# Fitting a nanobody to the surface of 8-oxo-dGTP diphosphatase

A surface that mixes carboxylates with exposed rings poses two problems: acidic groups need polar partners to replace the water they lose, while prolines and tryptophan need close packing. This site on the 8-oxo-dGTP diphosphatase from Micromonosporaceae presented both to a nanobody. All structures and binding effects described here were computed, and only experiments could confirm them.

Target sequence: MHVVVTGALVENGAVLLVHRRPTRRAYPDLWDLPGGHVEAGESELQALAREMREELGVHIVAESSSRLGDWHAGSGEDAVHVGVWQIGDWVGSPTNRAPDEHDDIAWVGISELSGLPLVHDDMAALVRSLREPDRLPRRDEARTAASPSGPEVHRCSPLRS

Starting nanobody: EVQLQASGGGFVQPGGSLRLSCAASGYAFRLTSMGWFRQAPGKEREFVSAIYYKGGGDTYYADSVKGRFTISRDNSKNTVYLQMNSLRAEDTATYYCAPVSVDASGIVYPASDYWGQGTQVTVSS

Modelled complex:
């Protein structure tokens, strides 16, 4: 069984999604929450923080994150347990830092999720339970200037053999 | 609420042409690969064509329609099109549009269970 953690960054009624490359072995060409495997010796929250840095270049505020729920996929030795976290606060503007895994990232309105090709059928329902986090005044040097509508969507070419 | 409105079907003689349209609403069309499928009475729905969402969009065709059908899209109108030329009796079916995904082998799958109403194409002499 594999343990995976994913994070939902929510701002202005939109969630940040990543598009899995068509060449991916699992769930090719589908939209997903950013995340990855929990490594030996990591908690879910530690893995979440590492994955958000590695994939998006953002630094989450760990105490602002809360576990929203989970879902399961696969069976037997290929079974995956996916922990889903809401990330309440972060520093930096998301960019696609894992182009070998994702060929796009995008802010997607929560109301637009139900028709989007998603990794899991229940993902739209789970994400619709998200709430805009309370934003208390804090040091927001980069993030105050970069709204969800500000990050550039990265376009990646199809895989070349 | 996702809506997919296929139109442009009709009656045509063998060798004729039709152009189908599929207008989409209620989801992020610009981020979605789209495809056409068809179903004749008593048969399973089968893949016809697909177009990738990025850039100019890579296109995919079932072998039975290659060279005769052309898929295209217009993101400003949230619409995908199927130009059908050199139509044959075996093309008679209800045609549906749907969001799709493509795997590493180039195989196209429907990405949701929602199909809409479809549009009837009938090719007969």
């Amino acid at each position: 069984m594999h343990v995976v953690v994913t994070g939902a960054l929510v701002e202005n009624g939109a969630v940040l999604l990543v598009h899995r490359r068509p060449t991916r072995r699992a769930y090719p060409d589908l939209w997903d929450l950013p995340g990855g495997h929990v490594e030996a010796g990591e908690s879910e929250l530690q893995a979440l923080a590492r994955e958000m840095r590695e994939e998006l270049g953002v630094h989450i505020v760990a105490e602002s994150s809360s576990r929203l729920g989970d879902w399961h996929a696969g069976s037997g030795e290929d079974a995956v347990h996916v922990g889903v976290w809401q990330i309440g606060d972060w520093v930096g503007s998301p960019t696609n830092r894992a182009p070998d895994e994702h060929d796009d990232i995008a802010w997607v309105g929560i109301s637009e999720l139900s028709g989007l090709p998603l990794v899991h059928d229940d993902m739209a329902a789970l994400v619709r339970s998200l709430r805009e986090p309370d934003r208390l005044p804090r040091r927001d040097e980069a993030r105050t200037a970069a709204s969800p509508s500000g990050p550039e969507v990265h376009r990646c070419s199809p895989l070349r053999s | 609420e996702v809506q997919l409105q296929a139109s442009g079907g009709g009656f045509v003689q063998p060798g004729g042409s039709l152009r189908l349209s599929c207008a989409a609403s209620g989801y992020a069309f610009r981020l979605t690969s789209m495809g056409w499928f068809r179903q004749a009475p008593g048969k399973e729905r089968e893949f016809v064509s697909a177009i990738y969402y990025k850039g100019g969009g890579d296109t995919y065709y079932a072998d039975s329609v290659k060279g005769r059908f052309t898929i295209s899209r217009d993101n400003s109108k949230n619409t995908v099109y199927l130009q059908m030329n050199s139509l044959r009796a075996e093309d008679t079916a209800t045609y549906y549009c749907a969001p799709v995904s493509v795997d590493a082998s180039g195989i196209v799958y429907p990405a949701s269970d929602y199909w809409g109403q479809g549009t009837q194409v009938t090719v007969s002499s």

Numbering runs sequentially along each chain, without an antibody scheme. Each design was made from, and compared with, the best one so far, called the working design.

## The loops around target D29 and W31

S101D, in the binder's CDR3, ranked worse than the starting design. Serine had rested against target D29, whereas the variant could not be placed reliably. Repulsion between neighbouring carboxylates was a likely cause.

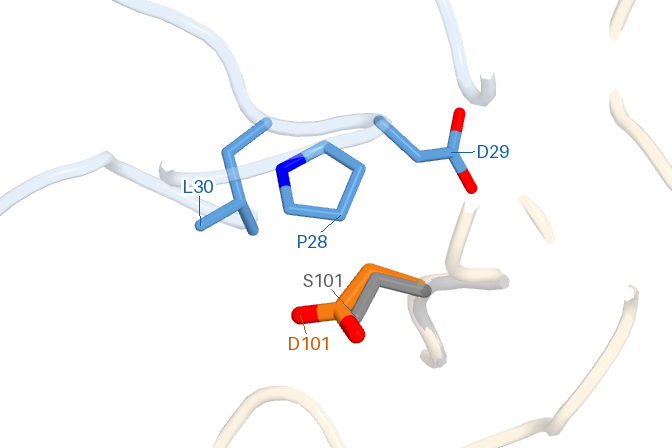
S101D overlaid on the earlier pose near target P28, D29 and L30, with the old side chain gray, the new one orange and target residues blue. These views use one predicted model apiece and draw its polar contacts as dashes; the text goes by what most predictions agree on, which may be fewer bonds.

Y53E, in CDR2, was predicted to weaken binding greatly. Tyrosine had hydrogen-bonded to target H19 and D104 and packed against H19 and W31. Glutamate gave no dependable pose, plausibly because it removed the ring and brought negative charge toward target D104.

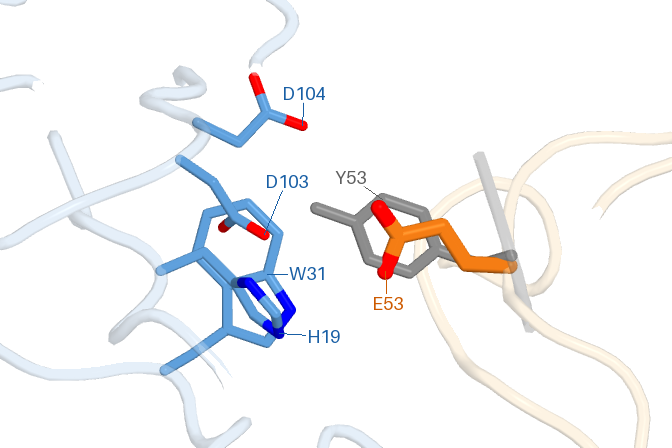
Y53E overlaid on the earlier pose, beside target H19, W31, D103 and D104.

The CDR1 pair Y27F/L31H ranked lower. Binder Y27 had touched target G115, while L31 lay against target W31 and A106 and made a backbone hydrogen bond to W31. The new pose was uncertain, and either the lost hydroxyl or the more polar histidine could have been responsible.

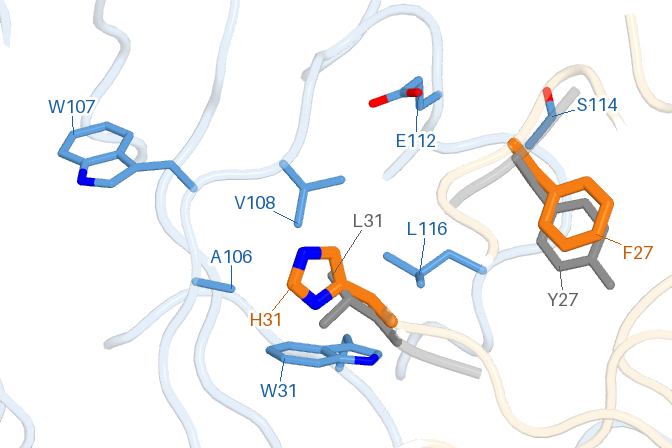
Y27F/L31H near target W31, A106, V108, E112 and L116.

L31P/S101T ranked far worse, with no clear binding geometry. Proline lacks an amide hydrogen and restricts the backbone, which might have disturbed the bond to target W31. Threonine added a branch beside target D29, however, and the two effects were not separated.

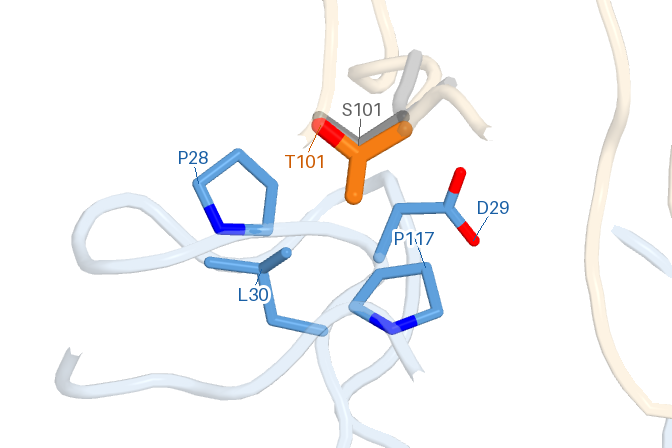
S101T overlaid on the earlier pose, near target P28, D29, L30 and P117.

## The target loop from P22 to D29

V102A was predicted to strengthen binding and gave the new working design. Both residues hydrogen-bonded to target D29 through their backbone, but the pose shifted and binder Y52 lost its contact with target P22. The smaller side chain may have let CDR3 settle more easily, although the contacts alone did not explain the gain.

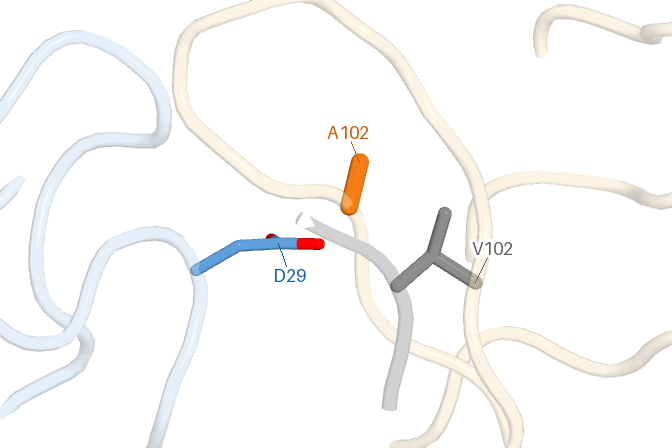
V102A beside target D29.

Adding D103S/Y109R ranked higher, and both substitutions were carried forward. Binder D103 had only grazed target P22 and P28, whereas serine packed against P28. Position 109 made no lasting contact before or after. In the shifted pose, binder R30 formed a salt bridge with target E112, S33 hydrogen-bonded to target D29 and Y52 regained target P22, although L31 left target A106. Making the binder less negative may have suited this acidic site, and either substitution could have contributed.

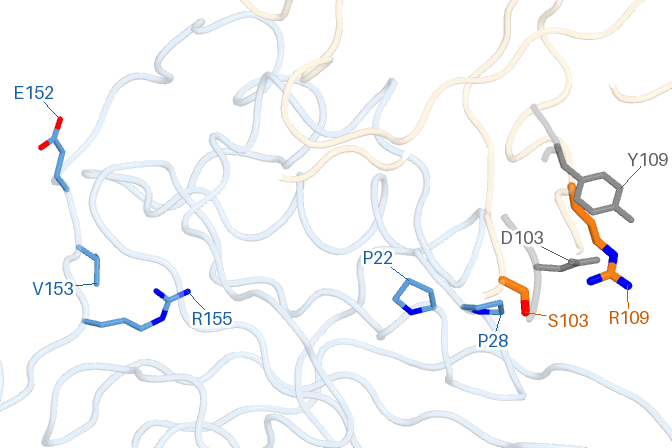
D103S/Y109R with target P22, P28, E152, V153 and R155.

Y52F/S103D was predicted to bind more weakly. Binder Y52 had packed against target H19, P22 and D29 and hydrogen-bonded to target D103; phenylalanine merely brushed D29. The restored aspartate still met target P28, but binder S33 and S101 lost their hydrogen bonds. The tyrosine hydroxyl probably helped seat the ring, though its removal could not be separated from the returning charge.

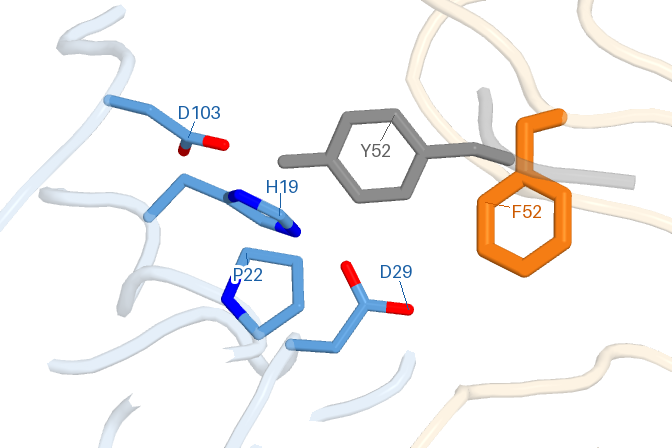
Y52F among target H19, P22, D29 and D103.

## The surfaces around target W31 and P117

L31F/S33T left the ranking essentially unchanged and was not kept. Phenylalanine preserved the contacts with target W31 and reached A106 and V108, while threonine maintained the hydrogen bond to target D29. Losses elsewhere may have offset the extra packing: binder P99 left target P117, and S101 lost its bond to the backbone of target P28.

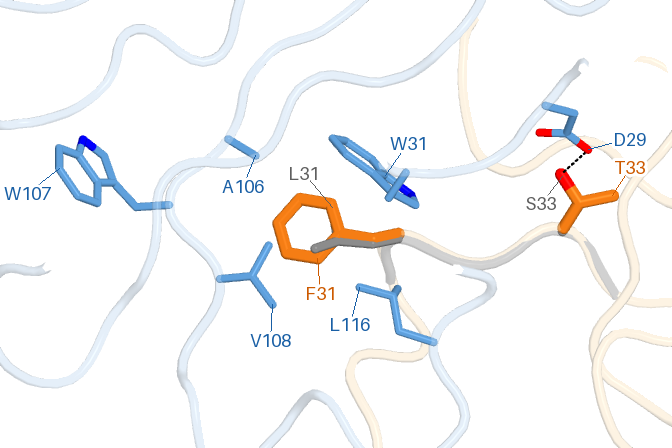
L31F/S33T, with the old binder overlaid on the new pose, near target D29, W31, A106 and V108.

Y53N/P99L ranked much lower and yielded no trustworthy pose. It removed both the aromatic ring lying against target H19 and W31 and the proline touching target P117. The result agreed with Y53E in suggesting a need for tyrosine, although leucine could also have reshaped CDR3.

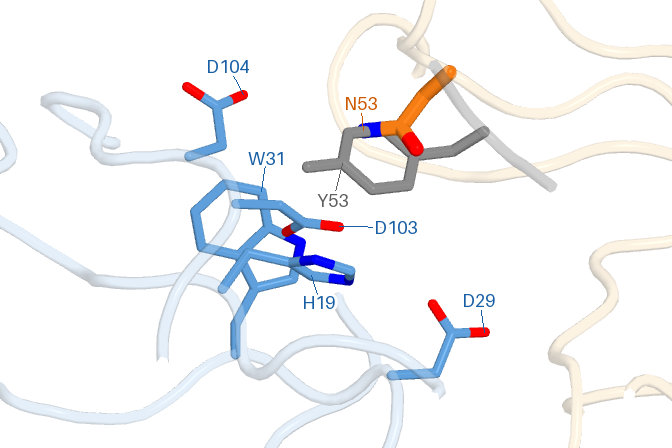
Y53N near target H19, D29, W31, D103 and D104.

With T32W, predicted binding was far weaker. Threonine had fitted against target P117, and the variant found no convincing placement. The large indole probably could not be accommodated there.

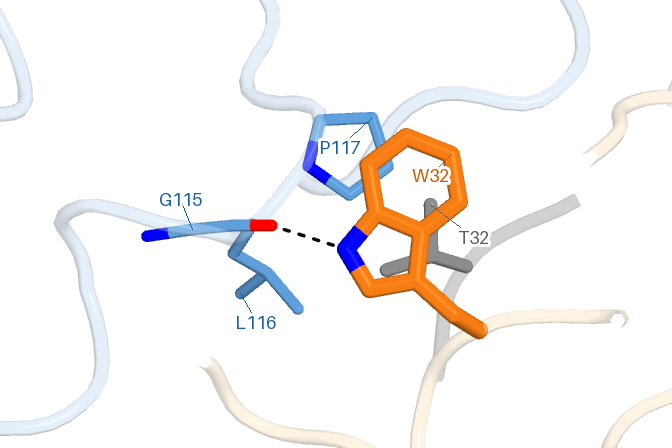
T32W beside target G115, L116 and P117.

A111L ranked about level with the working design, so alanine stayed. Leucine kept the contact with target P117 and added target L30, and binder L31 reached target L116. Meanwhile, binder Y27 and P99 lost their contacts with target G115 and P117, respectively. The added bulk seemed to trade one set of contacts for another.

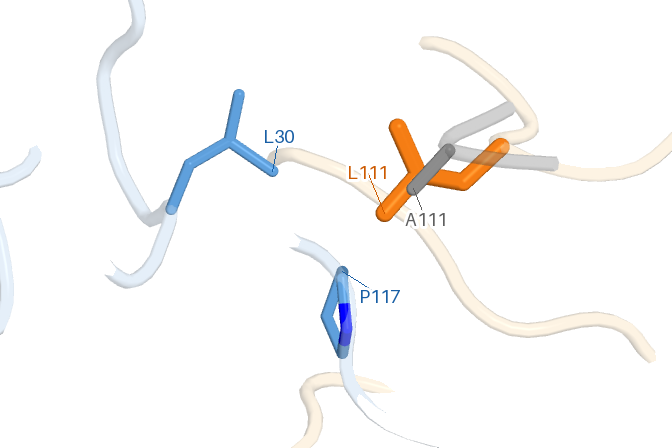
A111L beside target L30 and P117.

## The edge at target E112 and the binder's CDR3

A28T/D113N was predicted to bind more tightly and became the working design. Alanine had simply touched target E112. Threonine hydrogen-bonded to that residue's backbone, made a backbone-to-backbone bond with target G115 and packed against L116, while binder Y53 lost its bond to target H19. Position 113 had no persistent contact in either form. Threonine's combination of hydroxyl and methyl groups offered the more visible explanation, but removing a negative charge may also have helped.

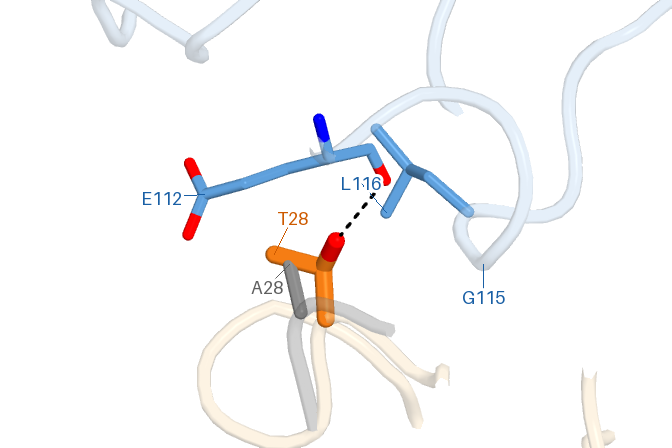
A28T beside target E112, G115 and L116.

I107N made no appreciable difference to the ranking and was not retained. Although the pose shifted, neither side chain steadily engaged the target, which probably explained why a polar residue could replace a hydrophobic one.

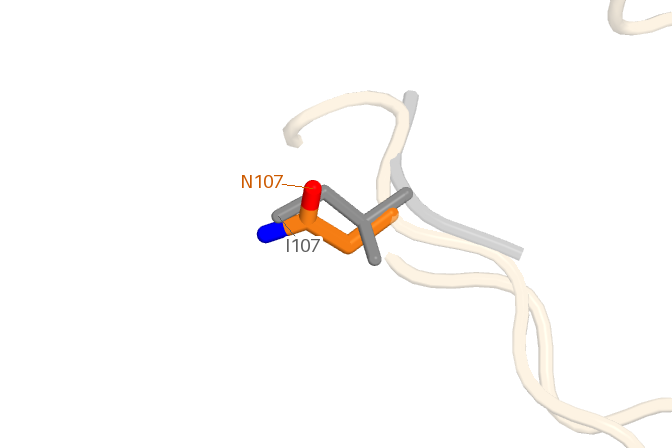
I107N, with no target residue close enough to be drawn.

A102H ranked worse. Histidine kept the backbone bond to target D29, added another hydrogen bond to it and packed against P22 and D29. As the binder shifted, however, its R30 lost the salt bridge to target E112 and its A104 stopped packing against target P22. The local gains apparently came at a greater cost elsewhere.

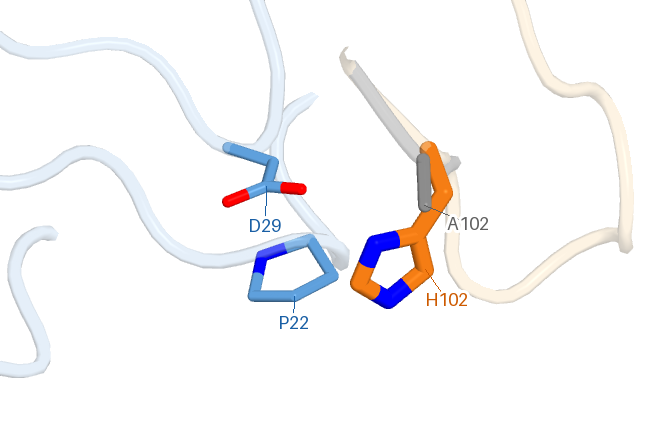
A102H, with the old binder overlaid on the new pose, beside target P22 and D29.

S33A/A102L was predicted to weaken binding sharply, and its pose was unresolved. Both original residues had hydrogen-bonded to target D29. Losing the serine hydroxyl, enlarging position 102, or both together could have disrupted that arrangement.

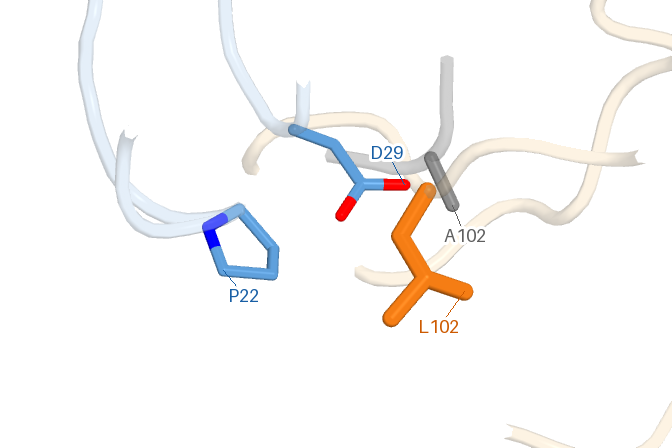
A102L beside target P22 and D29.

## The whole interface

The best design combined A28T/V102A/D103S/Y109R/D113N. It ranked far higher than the starting nanobody, and its interface was predicted with confidence.

Final sequence: EVQLQASGGGFVQPGGSLRLSCAASGYTFRLTSMGWFRQAPGKEREFVSAIYYKGGGDTYYADSVKGRFTISRDNSKNTVYLQMNSLRAEDTATYYCAPVSASASGIVRPASNYWGQGTQVTVSS

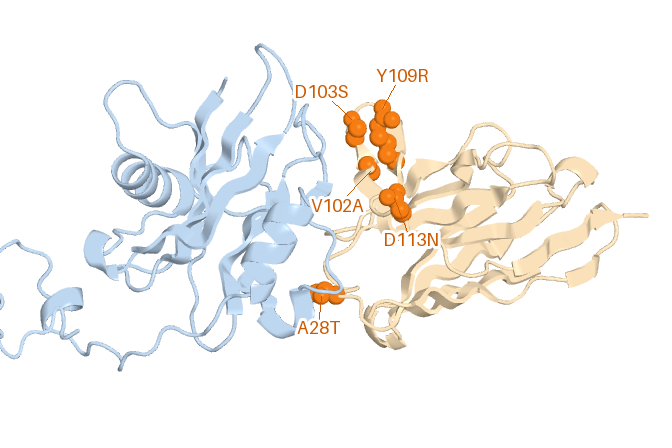
The final complex, with the target pale blue, the binder pale orange and side chains that differ from the start as orange spheres.

The predictions favored a binder that gripped this target with all three CDRs. In CDR1, that meant threonine at 28 against the target's backbone, arginine at 30 opposite target E112, a hydrophobic residue at 31 on target W31, a compact residue at 32 against target P117 and a hydroxyl at 33 for target D29. In CDR2, tyrosines at 52 and 53 combined ring packing with hydrogen bonds to target D103 and D104. In CDR3, small, uncharged residues at 101 to 104 followed the target loop, with alanine the best of those tried at 102.

The predictions argued against acidic side chains at binder positions 53 and 101, and possibly 103, and against bulk at 32 or 102. Larger hydrophobic residues at 31 and 111 were tolerated, but their extra contacts brought no net gain in predicted binding.